A leucine on a surface loop, followed by a methionine and two prolines, forms the hydrophobic center of this site, with a helix on one side and a cysteine- and lysine-rich segment nearby. The target is a thioredoxin-like fold domain-containing protein from Atribacterota, and the binder is a 92-residue helical minibinder. All structures and binding effects here are computed, and only experiments could confirm them.

Target sequence: MKVQVLGAGCKKCNLLYQNLKSFIEKNNLEAEIEYIDDLEKLLEAKVLMPPAVFIDGVKKSEGKTPTEAQFKEWFQLQ

Starting binder: SLVTRRQLRRAFRRSKNLIQAGEDVAAAERLADEIQRMVDAFREQVRRRGPAAGADEEEEDPAFADLDSPESMQGTLRLHRVFIRRLRRAQQ

Modelled complex:
């Protein structure tokens, strides 16, 4: 499972990345996480309001800070 | 007059909506120019009043994107201008 956090050099974008990384580790999820701040990649993904989260190429959020409940939903945890 | 984070967030959300609709590129271009002026003014306000001045006066919308700093604002505006340029090219 491939998780990508796309940001535009923002502190909240990096915090989202760290929080999601910690969530994956804490729950022993089999997912690889990546932080992307490359302009060309943001353009390819059509991200207009970073931060954005993609899981296996599917956009899960854009323009907001997701909650832990949303993380659980994305990874189908109870 | 003062430029607030709330005004900038609203302007950026409006810019996103114009770009996604793709129906009025000239309006998107004008708004991007206005947002640049707002970011420049906001950056100067922070410079004159110190690092905390722009952060103190507004409660953040919990669902809102991180546009906390002039650097974040400038980065997002750069993205919007590239999208707008692509829309302009497609109309020509």
């Amino acid at each position: 499972m491939k998780v990508q956090v796309l940001g535009a050099g923002c502190k909240k974008c990096n915090l989202l990345y760290q929080n999601l990384k910690s969530f994956i580790e804490k729950n022993n999820l089999e997912a690889e996480i990546e932080y992307i701040d490359d302009l060309e990649k943001l353009l390819e993904a059509k991200v207009l309001m970073p931060p954005a989260v993609f899981i296996d190429g599917v956009k899960k959020s854009e323009g907001k800070t997701p909650t832990e409940a949303q993380f659980k939903e994305w990874f189908q945890l109870q | 007059s003062l430029v607030t984070r709330r005004q900038l967030r609203r302007a950026f959300r409006r810019s996103k909506n114009l770009i996604q609709a793709g129906e009025d590129v000239a309006a998107a271009e004008r708004l991007a120019d206005e947002i640049q002026r707002m970011v420049d003014a906001f950056r100067e306000q922070v410079r004159r009043r110190g690092p905390a001045a722009g952060a103190d006066e507004e409660e953040e919308d919990p669902a809102f994107a991180d546009l906390d700093s002039p650097e974040s604002m400038q980065g997002t505006l750069r993205l919007h201008r590239v999208f707008i340029r692509r829309l302009r090219r497609a109309q020509q």

At the start, binder Lys16, Ile19 and Gln20 in helix 1 meet target Leu48. Helix 3 lies across target Leu43, Leu48 and Pro50, and the loop preceding it reaches target Cys10, Lys12 and Gly63. Each trial modifies the working design, the best binder so far.

Trial 1 changes threonine 76 to isoleucine and phenylalanine 83 to tryptophan, both in helix 3, and computed binding is about unchanged. Ile76 settles against target Pro50, which the threonine only grazes, but binder Leu79 loses that contact. Trp83 meets target Leu43, Lys46 and Leu48 just as the phenylalanine does. The start remains the working design.

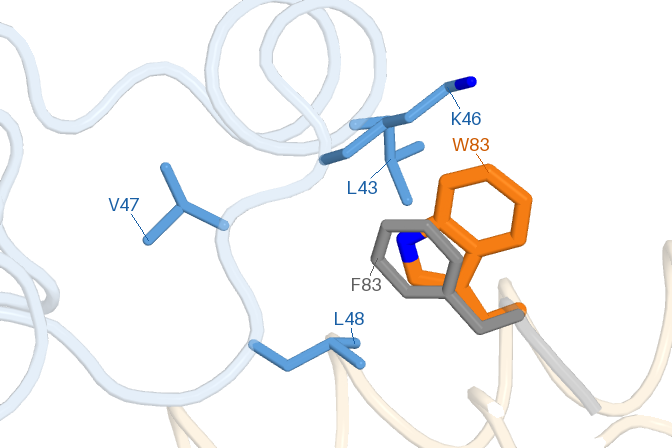
Phenylalanine 83 (gray) to tryptophan (orange), with target Leu43, Lys46, Val47 and Leu48 in blue. In every panel, a dashed line is a polar contact in that particular model; the discussion ignores those that don't recur across predictions.

Trial 2 changes phenylalanine 83 to alanine, and the design ranks far higher. Ala83 keeps target Leu43 but gives up Lys46 and Leu48, and binder Gln20 eases away from Leu48. Lost contacts do not themselves explain a gain; my inference is that an aromatic ring is too bulky here and a methyl group lets helix 3 seat better. Ala83 enters the working design.

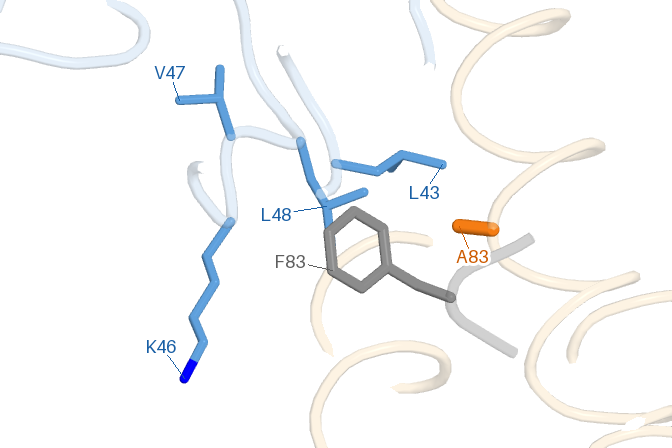
Phenylalanine 83 to alanine, beside target Leu43, Lys46 and Leu48.

In trial 3, serine 72 to aspartate, early in helix 3, computed binding goes up. The serine only brushes target Cys10, whereas Asp72 rests against Cys10 and Lys12 and hydrogen-bonds to the Lys11 backbone. Binder Asp66 also gains a salt bridge to target Lys12. A carboxylate plausibly suits this spot, where a target helix begins with exposed backbone amides and positive side chains. Asp72 is carried forward.

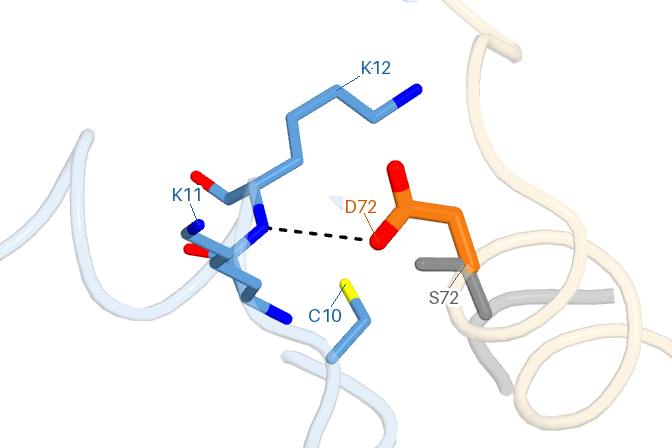
Serine 72 to aspartate, with target Cys10, Lys11 and Lys12.

Trial 4, histidine 80 to leucine in helix 3, is predicted to be very harmful. Leucine still touches target Leu48 but cannot make the histidine's hydrogen bond to its backbone. That bond probably positions the helix and satisfies a polar group that hydrophobic contact alone would leave unpaired. His80 stays.

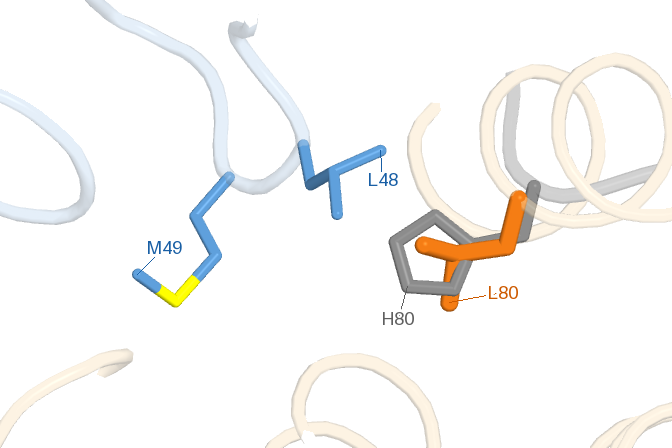
Histidine 80 to leucine, next to target Leu48 and Met49.

Trial 5 changes isoleucine 19 to tryptophan in helix 1, and the variant underperforms in silico. The indole keeps target Leu48 and adds Lys46, but its surroundings shift. Binder Lys16 gains a salt bridge to target Glu62 while approaching the like charge of target Lys59, and binder Ala83 leaves target Leu43. The large ring may be nudging the binder out of position.

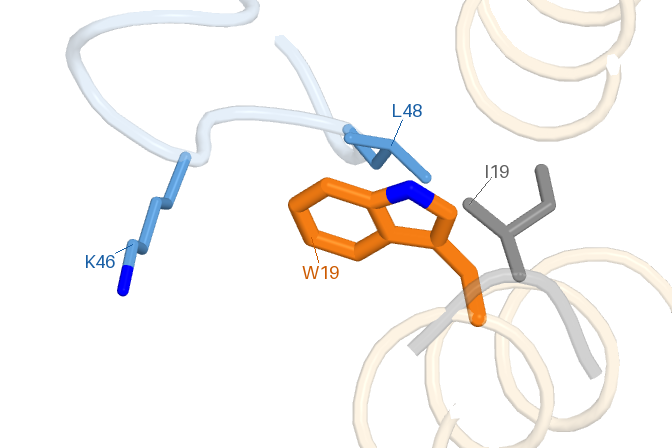
Isoleucine 19 to tryptophan, with target Lys46 and Leu48.

Trial 6 takes threonine 76 to glutamate, and the result is expected to be a much weaker binder. Thr76 lies at the edge of contact with target Ala8, Leu48 and Pro50. The variant cannot be placed reliably, so its contacts are unknown, though burying a charge among those nonpolar residues would likely be costly.

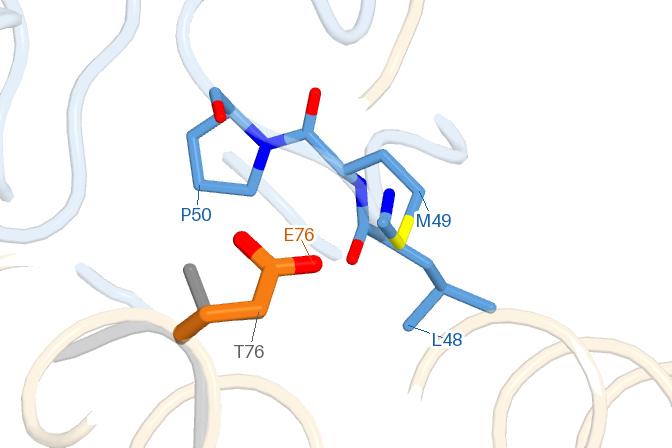
Threonine 76 to glutamate, overlaid on the earlier design's pose, near target Leu48, Met49 and Pro50.

Trial 7 combines threonine 76 to phenylalanine with valine 82 to tryptophan, both in helix 3, and ranks far lower. Phe76 presses against target Met49 and Pro50, and Trp82 reaches target Glu40 as well as Leu43, yet binder Asp72 loses its backbone hydrogen bond. The added bulk may prop the helix away, although neither replacement can be blamed alone.

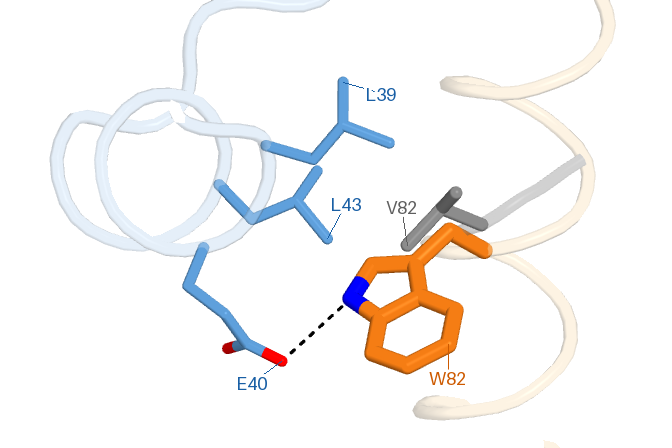
Valine 82 to tryptophan, facing target Leu39, Glu40 and Leu43.

Trial 8, lysine 16 to arginine in helix 1, is predicted to be harmless but no improvement. Both side chains lie against target Leu48 and Met49, presumably through their aliphatic stems. The salt bridge from binder Asp66 to target Lys12 disappears without evident cost, which suggests it contributes little. The working design keeps lysine.

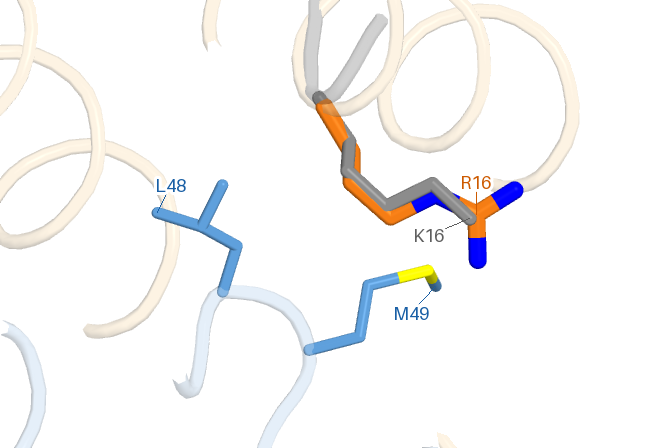
Lysine 16 to arginine, alongside target Leu48 and Met49.

With aspartate 72 to glutamate in trial 9, computed binding goes down. Glu72 still touches target Cys10 and Lys12, but the hydrogen bond to the Lys11 backbone is gone, and binder Asp66 parts from Lys12. Since the charge is the same, the likely issue is geometry: an extra methylene carries the carboxylate past its backbone partner.

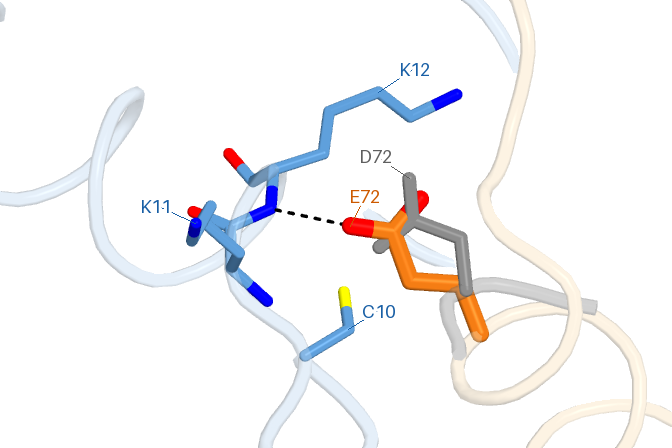
Aspartate 72 to glutamate, near target Cys10, Lys11 and Lys12.

Trial 10 pairs aspartate 66 to isoleucine, in the loop, with histidine 80 to isoleucine, and it underperforms badly in silico. Position 66 trades polar bonds with target Lys12 and Thr65 for contact with Pro51 and Gly63. Ile80 has no stable contact with the target, and binder Asp72 and Ala83 also lose interactions. Trial 4 suggests that removing the histidine could be enough, leaving the share of Ile66 uncertain.

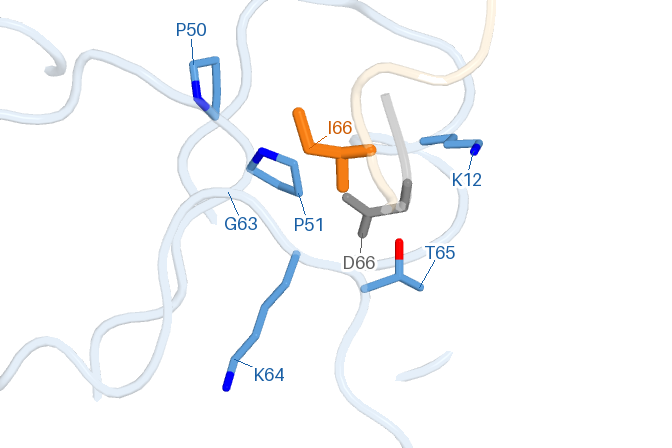
Aspartate 66 to isoleucine, among target Lys12, Pro51, Gly63, Lys64 and Thr65.

Trial 11 changes alanine 26 to aspartate in helix 2 and leucine 67 to valine in the loop, and the ranking hardly moves. Position 26 makes no lasting target contact in either form, and Val67 gives up only a glancing touch on target Met49. Little changes at the interface, and neither replacement is kept.

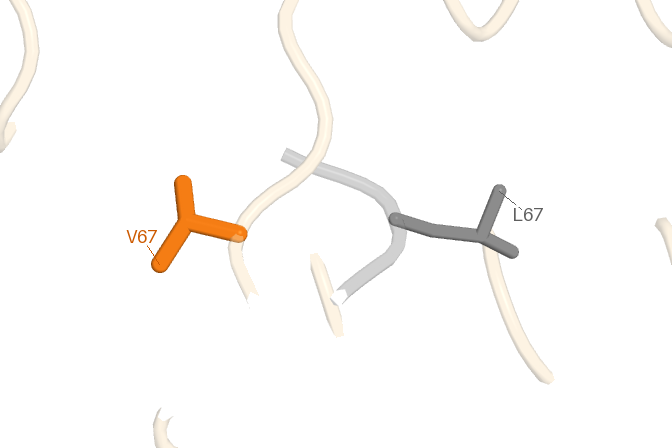
Leucine 67 to valine, with the old binder overlaid on the new pose and no target residue near enough to draw.

Trial 12 brings aspartate 66 to glutamine together with arginine 78 to leucine in helix 3, a pair predicted to be harmful. Gln66 turns to target Pro51 and Gly63, without the aspartate's bonds to Lys12 and Thr65. Leu78 preserves the arginine's contact with target Leu39, but binder Asp72 loses its hydrogen bond to target Lys11. That loss may matter, and either replacement could be behind it.

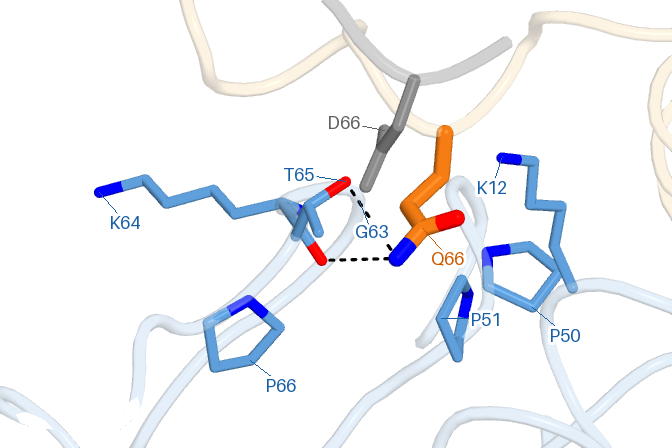
Aspartate 66 to glutamine, with target Lys12, Pro51, Gly63 and Thr65.

In trial 13, alanine 83 to proline, computed binding goes down sharply. Pro83 still meets target Leu43, but binder Arg78 comes off target Leu39 and binder Arg86 off Leu43. Proline lacks the amide hydrogen a helix needs, so it probably distorts helix 3, consistent with losses on both sides of it.

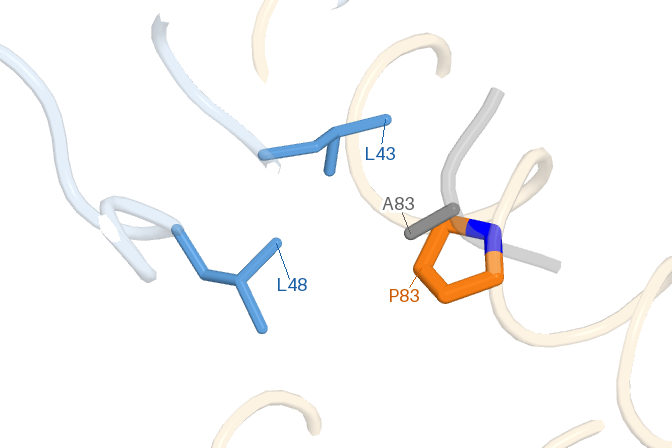
Alanine 83 to proline, beside target Leu43 and Leu48.

Trial 14 changes glutamine 20 to valine in helix 1 and threonine 76 to methionine, and the design ranks far lower. Position 20 only skims target Leu48 either way. Met76 gains target Met49 and Pro50, while binder Asp72 loses target Cys10 and its bond to Lys11. The resemblance to trial 7 points to crowding at 76, though neither trial isolates it.

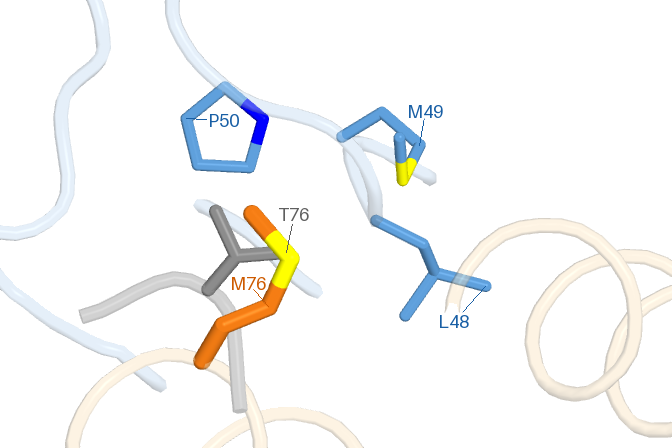
Threonine 76 to methionine, with target Leu48, Met49 and Pro50.

Trial 15 joins phenylalanine 64 to isoleucine, in the loop, with leucine 79 to tyrosine in helix 3, and a much weaker binder is expected. Ile64 loses the ring's contact with target Met49. Leu79 sits in a pocket of target Leu39, Leu42, Leu43, Leu48 and Pro50; tyrosine keeps these and adds hydrogen bonds to the target backbone at Leu42, Leu43 and Val47. Binder Asp72 and Arg78, however, lose contacts. An overfilled pocket, the missing Phe64 or both may outweigh the new bonds.

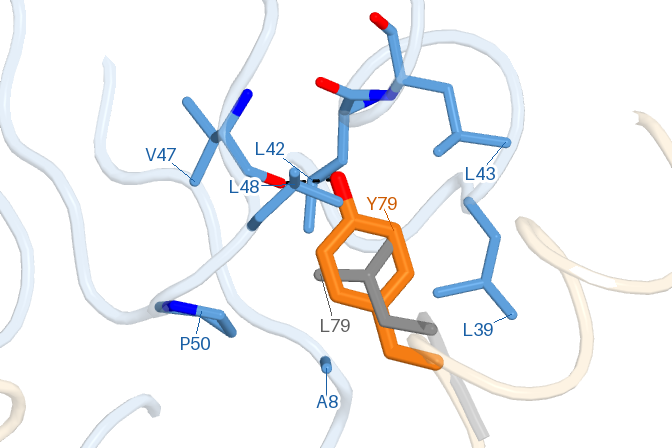
Leucine 79 to tyrosine, among target Leu39, Leu42, Leu43, Val47, Leu48 and Pro50.

Trial 16, valine 82 to serine, underperforms the working design in silico. Valine rests on target Leu43, whereas serine scarcely reaches it or Leu39, and neighboring binder Ala83 loses Leu43 too. A small polar side chain seems to leave this hydrophobic face of the target helix poorly covered.

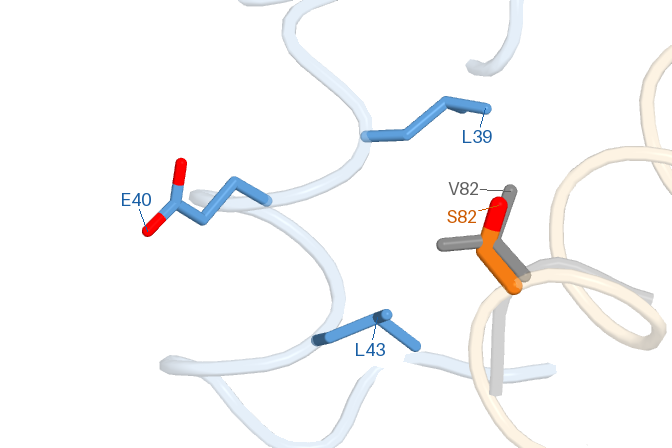
Valine 82 to serine, facing target Leu39, Glu40 and Leu43.

Trial 17 changes alanine 63 to threonine and aspartate 66 to alanine, both in the loop, and the variant outperforms the working design in silico. Binder position 63 remains in marginal contact with target Gly63 and Lys64. Ala66 gives up the salt bridge and the bonds to target Thr65, but nestles against target Lys12, Pro51 and Gly63, with a main-chain hydrogen bond to Gly63. Binder Leu67 also closes onto target Met49. A small side chain may let the backbones approach, since neither isoleucine nor glutamine at 66 makes that bond, but Thr63 could also contribute. Both replacements are carried forward.

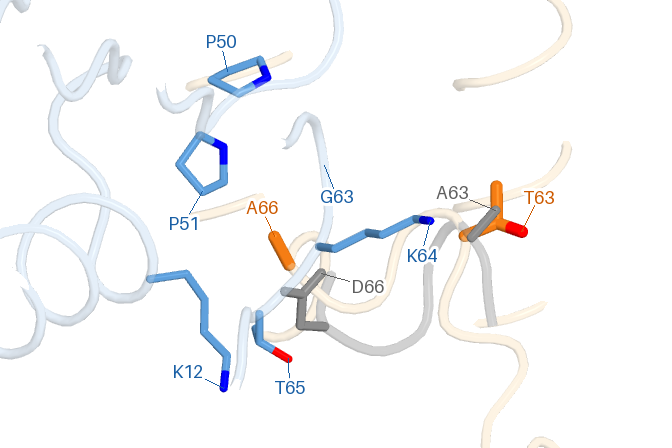
Aspartate 66 to alanine and alanine 63 to threonine, with target Lys12, Pro51, Gly63, Lys64 and Thr65.

Trial 18, lysine 16 to methionine, leaves computed binding about level. Methionine lies against target Leu48 and Met49 as lysine and arginine do, so a long aliphatic chain appears sufficient here, with or without a charge. Lys16 stays.

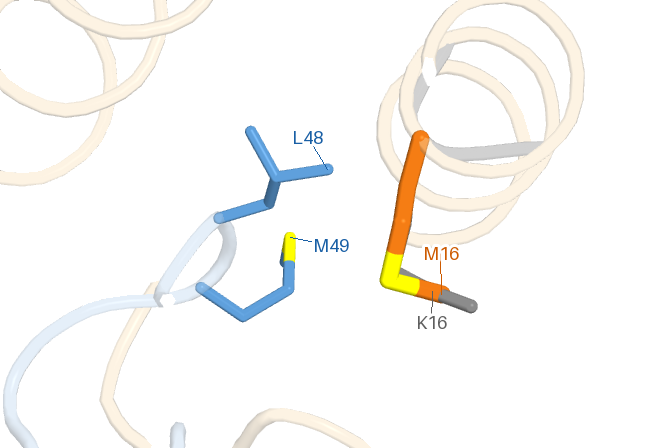
Lysine 16 to methionine, alongside target Leu48 and Met49.

The best design overall is that of trial 17, which carries Thr63, Ala66, Asp72 and Ala83. It ranks far higher than the start, and its interface is predicted with confidence.

Final binder: SLVTRRQLRRAFRRSKNLIQAGEDVAAAERLADEIQRMVDAFREQVRRRGPAAGADEEEEDPTFAALDSPEDMQGTLRLHRVAIRRLRRAQQ

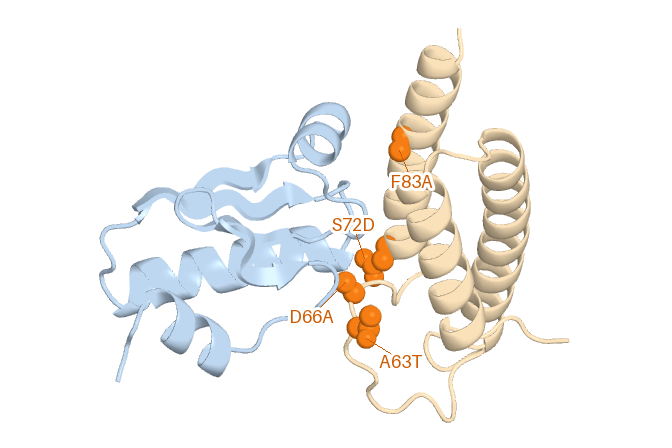
The final complex, with the target pale blue, the binder pale orange and side chains that differ from the start as orange spheres.

For this target, the predictions favor a closely seated helix over the hydrophobic patch around target Leu43, Leu48 and Pro50. On the binder, that means leucine at 79 in the pocket, a modest hydrophobic residue such as valine at 82, and a small, helix-friendly alanine at 83. Position 76 appears best kept compact and uncharged. From helix 1, Ile19 and a long side chain at 16 cover target Leu48, while binder Phe64 and Leu67 meet target Met49.

Around that core, the predictions favor hydrogen bonds to the target backbone: from binder His80 to Leu48, from aspartate rather than glutamate at binder position 72 to Lys11 and Lys12, and from the main chain of binder Ala65 and Ala66 to Gly63. They disfavor an aromatic ring or proline at 83, glutamate at 76, serine at 82, tryptophan at 19 and an aliphatic residue at 80. Larger side chains at 76, 79 and 82 are also suspect, though tested only in pairs, because the contacts they add tend to come with the loss of the Asp72 anchor.